Shaping a minibinder against a YokE-like PH domain

A tryptophan on a loop, with a leucine beside it, marks this site on a YokE-like PH domain-containing protein. Nearby lie strands of mixed polar and nonpolar character and a hydrophobic helix. The binder was an 80-residue, three-helix miniprotein. Every complex described here was modeled, and every binding outcome is a prediction drawn from those models.

Target: MKKKSKEQLRVEKYFEENNVVHDGNYIYAIKRERNLNALLMSGLLGLIFKTGVQPYYILFRDDEILFFKVGAFGGIKEFSSRVDVKDIKKIVLKKGWLNYKLILEIKVDNKVKKEIINFLKINGKAWWIQNRNNLVEGGYFDRLKEKVDSRNLIEG

Starting binder: DEEEELLFEILELALQVKHAFKEDDEETLKVVVKPIKERIDILKEEAEESDDEEYRRSRRDEVSIYALIANPIEQRLADQ

In silico complex, binder last:
Amino acid sequence: MKKKSKEQLRVEKYFEENNVVHDGNYIYAIKRERNLNALLMSGLLGLIFKTGVQPYYILFRDDEILFFKVGAFGGIKEFSSRVDVKDIKKIVLKKGWLNYKLILEIKVDNKVKKEIINFLKINGKAWWIQNRNNLVEGGYFDRLKEKVDSRNLIEG
Amino acid sequence: DEEEELLFEILELALQVKHAFKEDDEETLKVVVKPIKERIDILKEEAEESDDEEYRRSRRDEVSIYALIANPIEQRLADQ
């Protein structure tokens, strides 16, 4: 892409202003946040999209994964959380119908928490899709899985 | 449960489509709407081939939900 979109400029401006180093290693993704039980019982799917899932820009590094909340009008609203790669006990990347599903099992306070992250598999012109290709086709998730699996064999 | 998983996937898809709208990413919208329309056609055929009223209703409900996602895309692309 020769011309950056307004959204790309907003996201990267946030990274620059907050000294967040990035190099084609962040994507737009949806993370599951809540149990949908009460909403499913109501049957009001069109009016309740905000309660079970949340959008993020996710930055994938060798030793950490950073989650940034998407603002109501775009860009990054705020930093949300950090996952230390050494706390990841299991990683699975599945291919779905239209998306990848990334499943992380993370040790938090002697418990294991499961995070489910969804991002588009289908090609398009959105600027972050090239970053997705860098990560997936470049083997980032394969290398991360190897690191996690190797650590589990040694420690476990 | 399978119904809960389907609803999560629909919500995730809806947000991804909304993001493509916001980015003015018509290429992603074109690419995504095609498999959604194909899924709708399959669901309609499955409903027509069954005598089970509950199964038919389930398929048609799913069609309605996917149409809520696909119809705005088709309108956006037609307004070219």
């Amino acid at each position: 892409m020769k011309k950056k979109s307004k959204e790309q400029l907003r996201v990267e401006k946030y990274f620059e202003e907050n000294n967040v180093v990035h190099d084609g290693n962040y994507i737009y993704a949806i993370k599951r946040e809540r149990n949908l039980n009460a909403l499913l019982m109501s049957g009001l799917l069109g009016l309740i999209f905000k309660t079970g899932v949340q959008p993020y820009y996710i930055l994938f590094r060798d030793d950490e994964i950073l989650f940034f909340k998407v603002g109501a009008f775009g860009g990054i609203k705020e930093f949300s959380s950090r996952v230390d790669v050494k706390d990841i006990k299991k990683i699975v990347l599945k291919k779905g119908w239209l998306n990848y599903k990334l499943i992380l099992e993370i040790k938090v306070d002697n418990k294991v928490k499961k995070e489910i992250i969804n991002f588009l598999k289908i090609n398009g012109k959105a600027w972050w899709i090239q970053n997705r290709n860098n990560l997936v086709e470049g083997g980032y998730f394969d290398r991360l899985k190897e690191k996690v699996d190797s650590r589990n064999l040694i420690e476990g | 449960d399978e119904e809960e998983e389907l609803l999560f996937e629909i919500l995730e898809l809806a947000l991804q489509v909304k993001h493509a709208f916001k980015e003015d990413d018509e290429e992603t919208l074109k690419v995504v709407v095609k498999p959604i329309k194909e899924r709708i056609d399959i669901l309609k055929e499955e409903a027509e081939e069954s005598d089970d009223e509950e199964y038919r209703r389930s398929r048609r409900d799913e069609v309605s939900i996917y149409a809520l996602i696909a119809n705005p895309i088709e309108q956006r692309l037609a307004d070219q």

At the start, the binder's first helix lay across target I30, F49, V53 and N118, while its second and third helices met that tryptophan, W97. All swaps were in the binder, each made on the best design so far.

1. Bearing L11K+E12S+R39H, the binder was predicted to bind more strongly. Binder L11 had rested against target F49; lysine instead hydrogen-bonded to the backbone of T51 and touched V53. Serine at 12 gave up a salt bridge to target R32 but kept the hydrogen bond to N118, and position 39 stayed on W97. The new backbone bond may have helped, though no swap was tested alone. All three were kept.

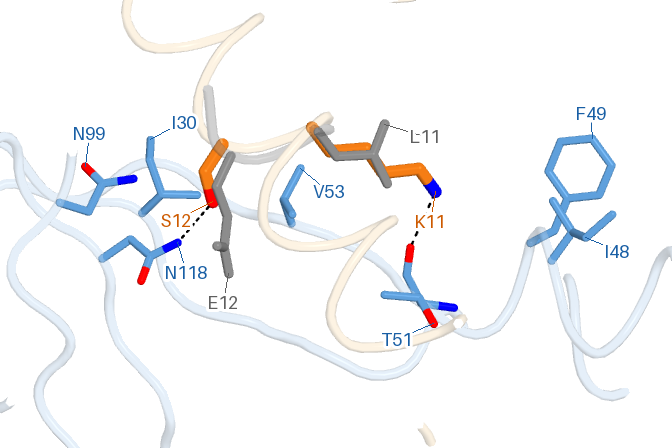
E12S and L11K near target I30, F49, T51, V53 and N118, with old side chains gray, new ones orange and target residues blue. Only one of the repeated predictions is pictured each time, with dashes for its possible hydrogen bonds; the text goes by what most predictions agree on, which may be fewer bonds.

2. In the E9R+L13E+P35F mutant, the predicted interaction was greatly weakened. Binder E9 had paired with target K101 and hydrogen-bonded to N118; arginine did neither, plausibly repelled by the lysine. E13 put a charge against target W97 and L98, and F35 extended to I122.

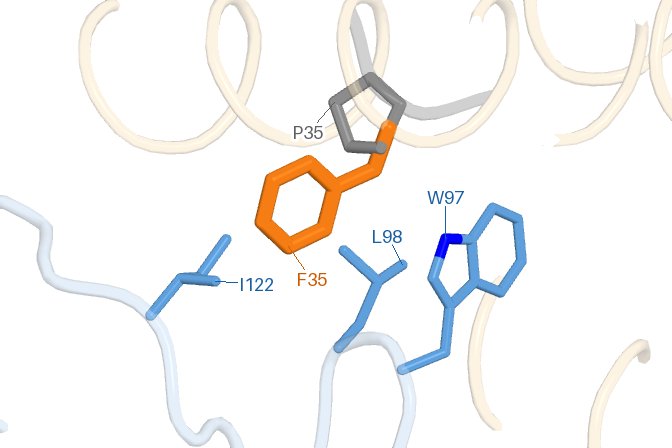
P35F beside target W97, L98 and I122.

3. Following L7A, the binder was expected to bind more tightly. Leucine had touched target I48 and T51, whereas alanine sat against L47 and I48. Binder L6, F8 and I10 picked up contacts with target L44, T51 and I48, respectively, suggesting that the smaller side chain let the helices settle together. The swap was kept.

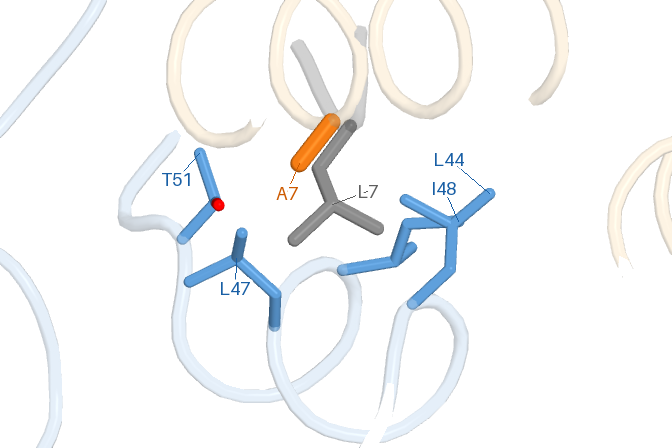
L7A among target L44, L47, I48 and T51.

4. Swapping in K11R+L13Y+P35A+H39D left a weaker predicted binder. Binder K11 had by now been hydrogen-bonding to the backbone of target I48, F49 and T51; arginine retained only the T51 bond. D39 nearly lost target W97, while Y13 and A35 kept their predecessors' partners. Either loss could have mattered.

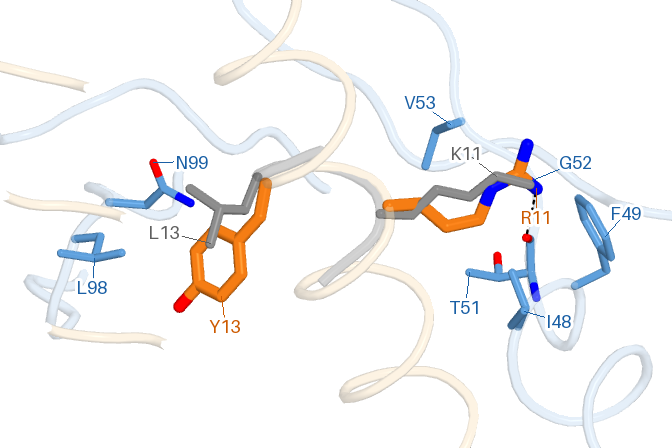
K11R and L13Y with target I48, F49, T51, V53 and L98.

5. For L13F+P35Y+E62D+I65L, the computed result was a large loss. The aromatic rings at 13 and 35 found no new partners around target W97 and L98. On the third helix, the shorter D62 let go of target L44, and L65 lost L45, possibly loosening the hold on the hydrophobic helix.

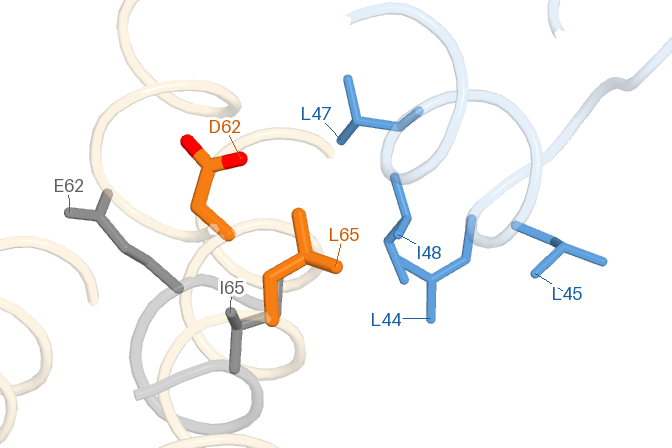
I65L and E62D facing target L44, L45, L47 and I48.

6. Bearing E3W+D25V+T28M, the binder was predicted to bind far less strongly, and the model could not place it reliably. Binder E3 had only grazed target L44 and L47, while D25 and T28 lay near A126. These light contacts did not explain the collapse.

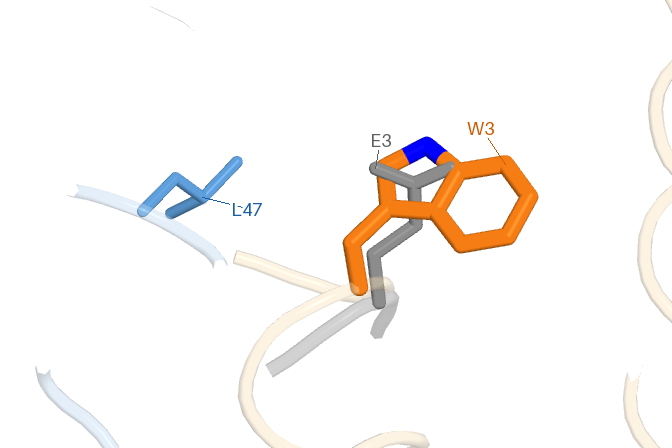
E3W near target L47.

7. In the E4P+A7S+L15F+I36V mutant, the modeled interaction was much weakened. Proline removed binder E4's salt bridge to target R32 and may have disturbed the helix. Serine at 7 traded nonpolar contact with target L47 and I48 for a hydrogen bond to the L47 backbone. F15 added target P55, and V36 remained marginal.

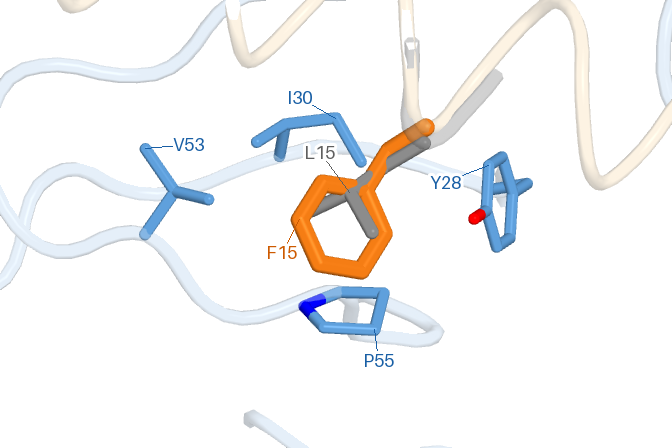
L15F beside target Y28, I30, V53 and P55.

8. Following I65F, the binder was expected to bind about as tightly as before. The ring met the same target residues as isoleucine, L44, L45 and I48, so the extra bulk apparently offered little. I65 stayed.

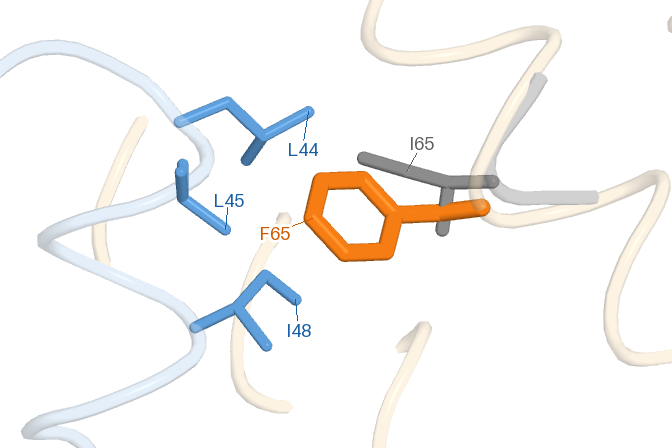
I65F against target L44, L45 and I48.

9. Swapping in L15Y left a roughly equal predicted binder. Tyrosine kept leucine's contacts with target I30 and V53 and added P55. Since a ring fitted here, L15F was probably not the main trouble in mutant 7. L15 stayed.

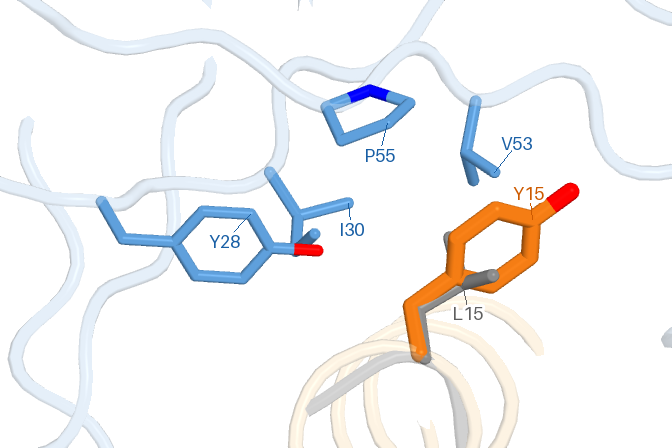
L15Y beside target Y28, I30, V53 and P55.

10. For L13H+Q16F+H19K+E62M, the computed result was a gain. F16 lost glutamine's hydrogen bond to target N99 but spread beyond I30 and L120 to Y28, N118 and F119. H13 supplied a bond to N99 and touched W97 as well as L98. K19 preserved the contacts with target Y28 and Y57, and M62 stayed on L44. Positions 13 and 16 may have complemented each other, one taking over the polar job as the other covered more surface. All four were kept.

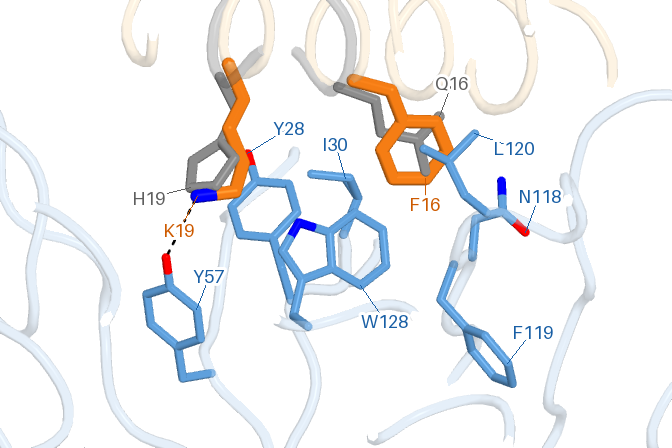
Q16F and H19K among target Y28, I30, Y57, N118, F119 and L120.

11. Bearing K11L+K19S+Y66D, the binder was predicted to bind much less strongly. Leucine at 11 could not make lysine's hydrogen bonds to the target backbone, S19 lost the bond to Y57, and D66 left W97. The binder also shifted, its A7 moving from target L47 and I48 to L36.

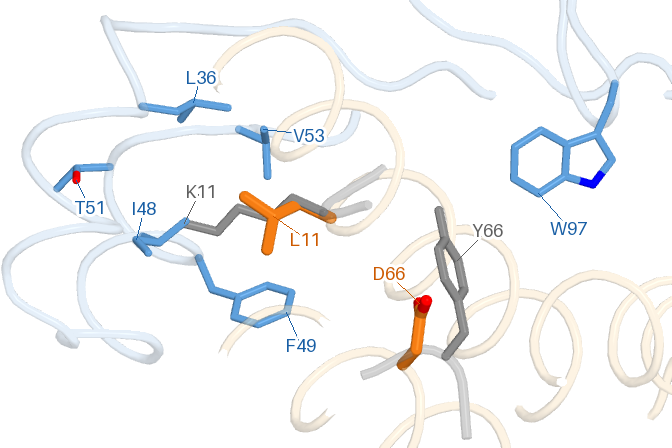
K11L and Y66D with target L36, I48, F49, T51, V53 and W97.

12. In the E5D mutant, the predicted interaction was essentially preserved. Aspartate formed a salt bridge with target R32, which glutamate had scarcely reached. Competition from water may have made the pairing worth little, and E5 stayed.

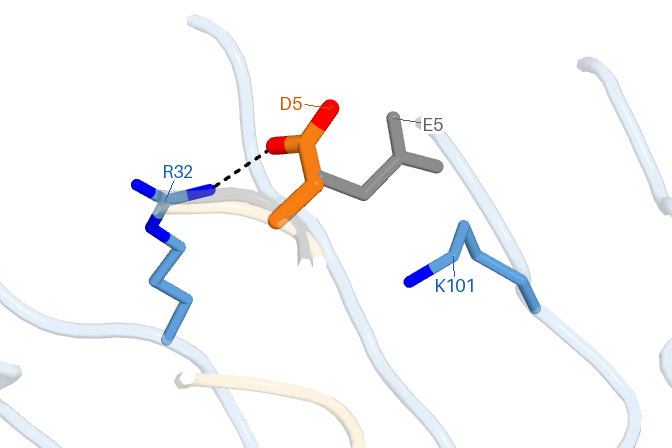
E5D near target R32 and K101.

13. Following M62F, the binder was expected to bind far less tightly. Both side chains touched target L44, but with the ring, binder A7 lost L47 and I48, and E9 lost its bond to N99. Flexible glutamate and methionine had both been accommodated here, so a rigid ring perhaps nudged the first helix out of place.

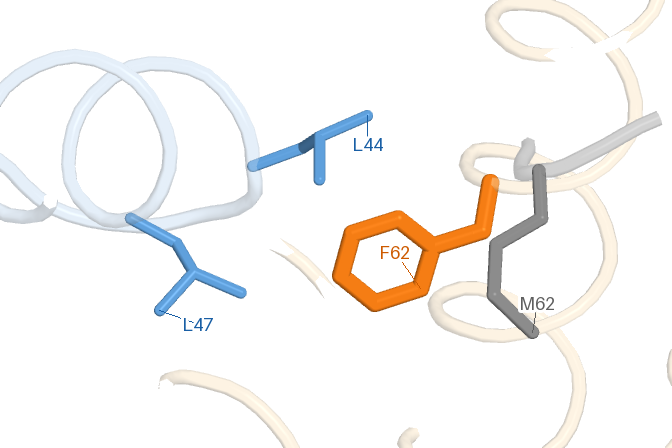
M62F beside target L44 and L47.

14. Swapping in D24N left predicted binding about level. Neither side chain at this binder loop position made lasting contact with the target, and D24 stayed.

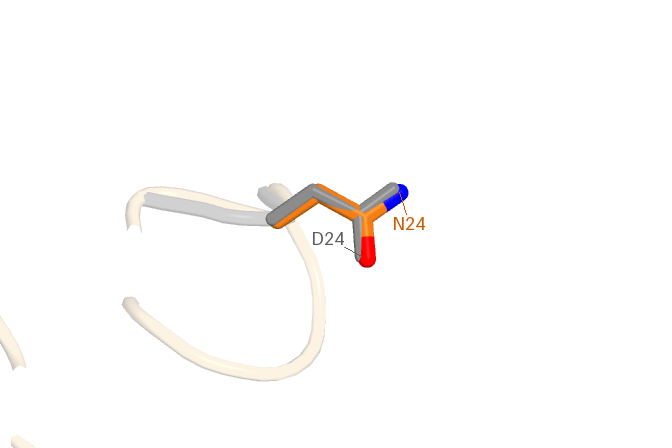
D24N, with no target residue close enough to be drawn.

15. For E5D+S12P+E23I+D25A, the computed result was a large loss, with no dependable placement of the binder. E5D alone had been harmless. Proline was the natural suspect, since it would strain the helix and remove S12's hydrogen bond to target N118, though the swaps at 23 and 25 could have contributed.

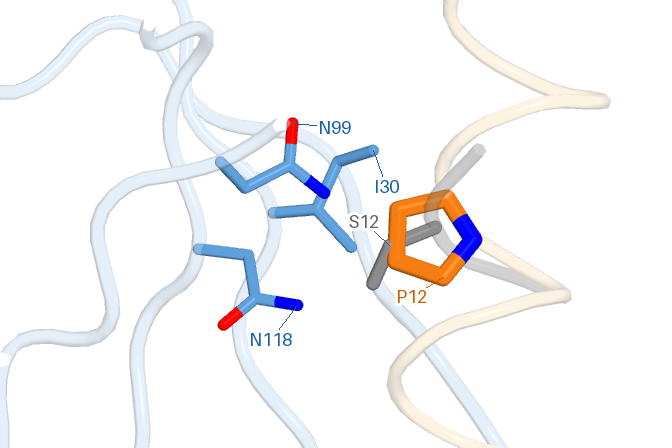
S12P near target I30, N99 and N118.

16. Bearing E23K+E27D+I65V, the binder was predicted to bind far less strongly. This was despite K23 turning a like-charge encounter with target E7 into a salt bridge. D27 slipped from target K125 to G124, and V65 remained a marginal contact. Binder E9 and K19 also lost their bonds to target N99 and Y57, which may have outweighed the new pairing.

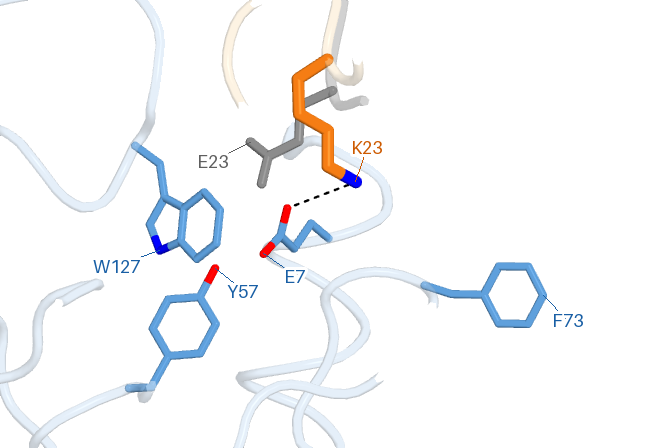
E23K near target E7, Y57, F73 and W127.

17. In the F8V+E9L+S12Y mutant, the predicted interaction was greatly weakened, and the binder's position became uncertain. Binder F8 had nestled among target I30, K31, R32, T51, V53, I116 and N118, a space valine could hardly fill. Leucine could not reproduce E9's polar bonds, and tyrosine may have crowded S12's place by target I30 and N118.

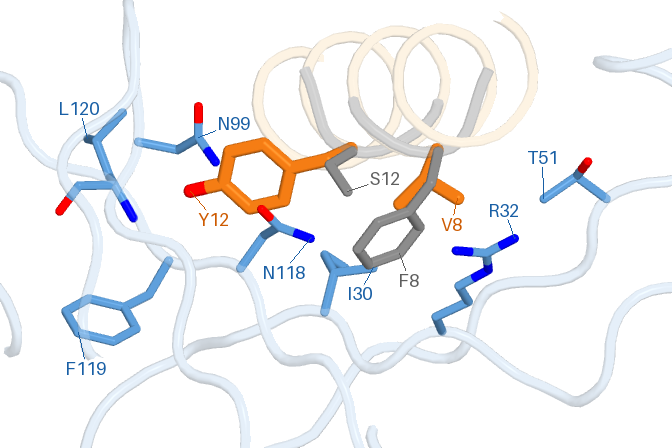
F8V and S12Y among target I30, R32, T51, N99 and N118.

The best design overall was mutant 10, predicted to bind far more strongly than the start. It carried L7A+L11K+E12S+L13H+Q16F+H19K+R39H+E62M.

Final binder: DEEEELAFEIKSHALFVKKAFKEDDEETLKVVVKPIKEHIDILKEEAEESDDEEYRRSRRDMVSIYALIANPIEQRLADQ

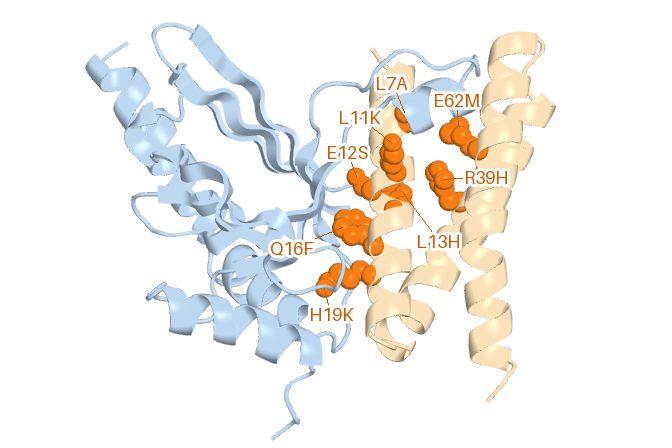
The final complex, with the target pale blue, the binder pale orange and side chains that differ from the start as orange spheres.

What did this target want? The predictions favored an interface carried by the binder's first helix, with phenylalanines at 8 and 16 flanking target I30 and a small alanine at 7 against L47 and I48. Polar side chains completed it: K11 for the target backbone at I48, F49 and T51, E9 for K101, S12 for N118, H13 for N99 and K19 for Y57. Binder P35, H39 and Y66 surrounded target W97, and a flexible M62 met L44. Among these choices, only alanine at 7 was shown to help by itself.

The predictions argued against phenylalanine at 62 and, less directly, against proline in the first helix, replacing P35, or losing the polar bonds at 9 and 11. Larger rings at 15 or 65 and an added salt bridge at 5 brought no expected gain.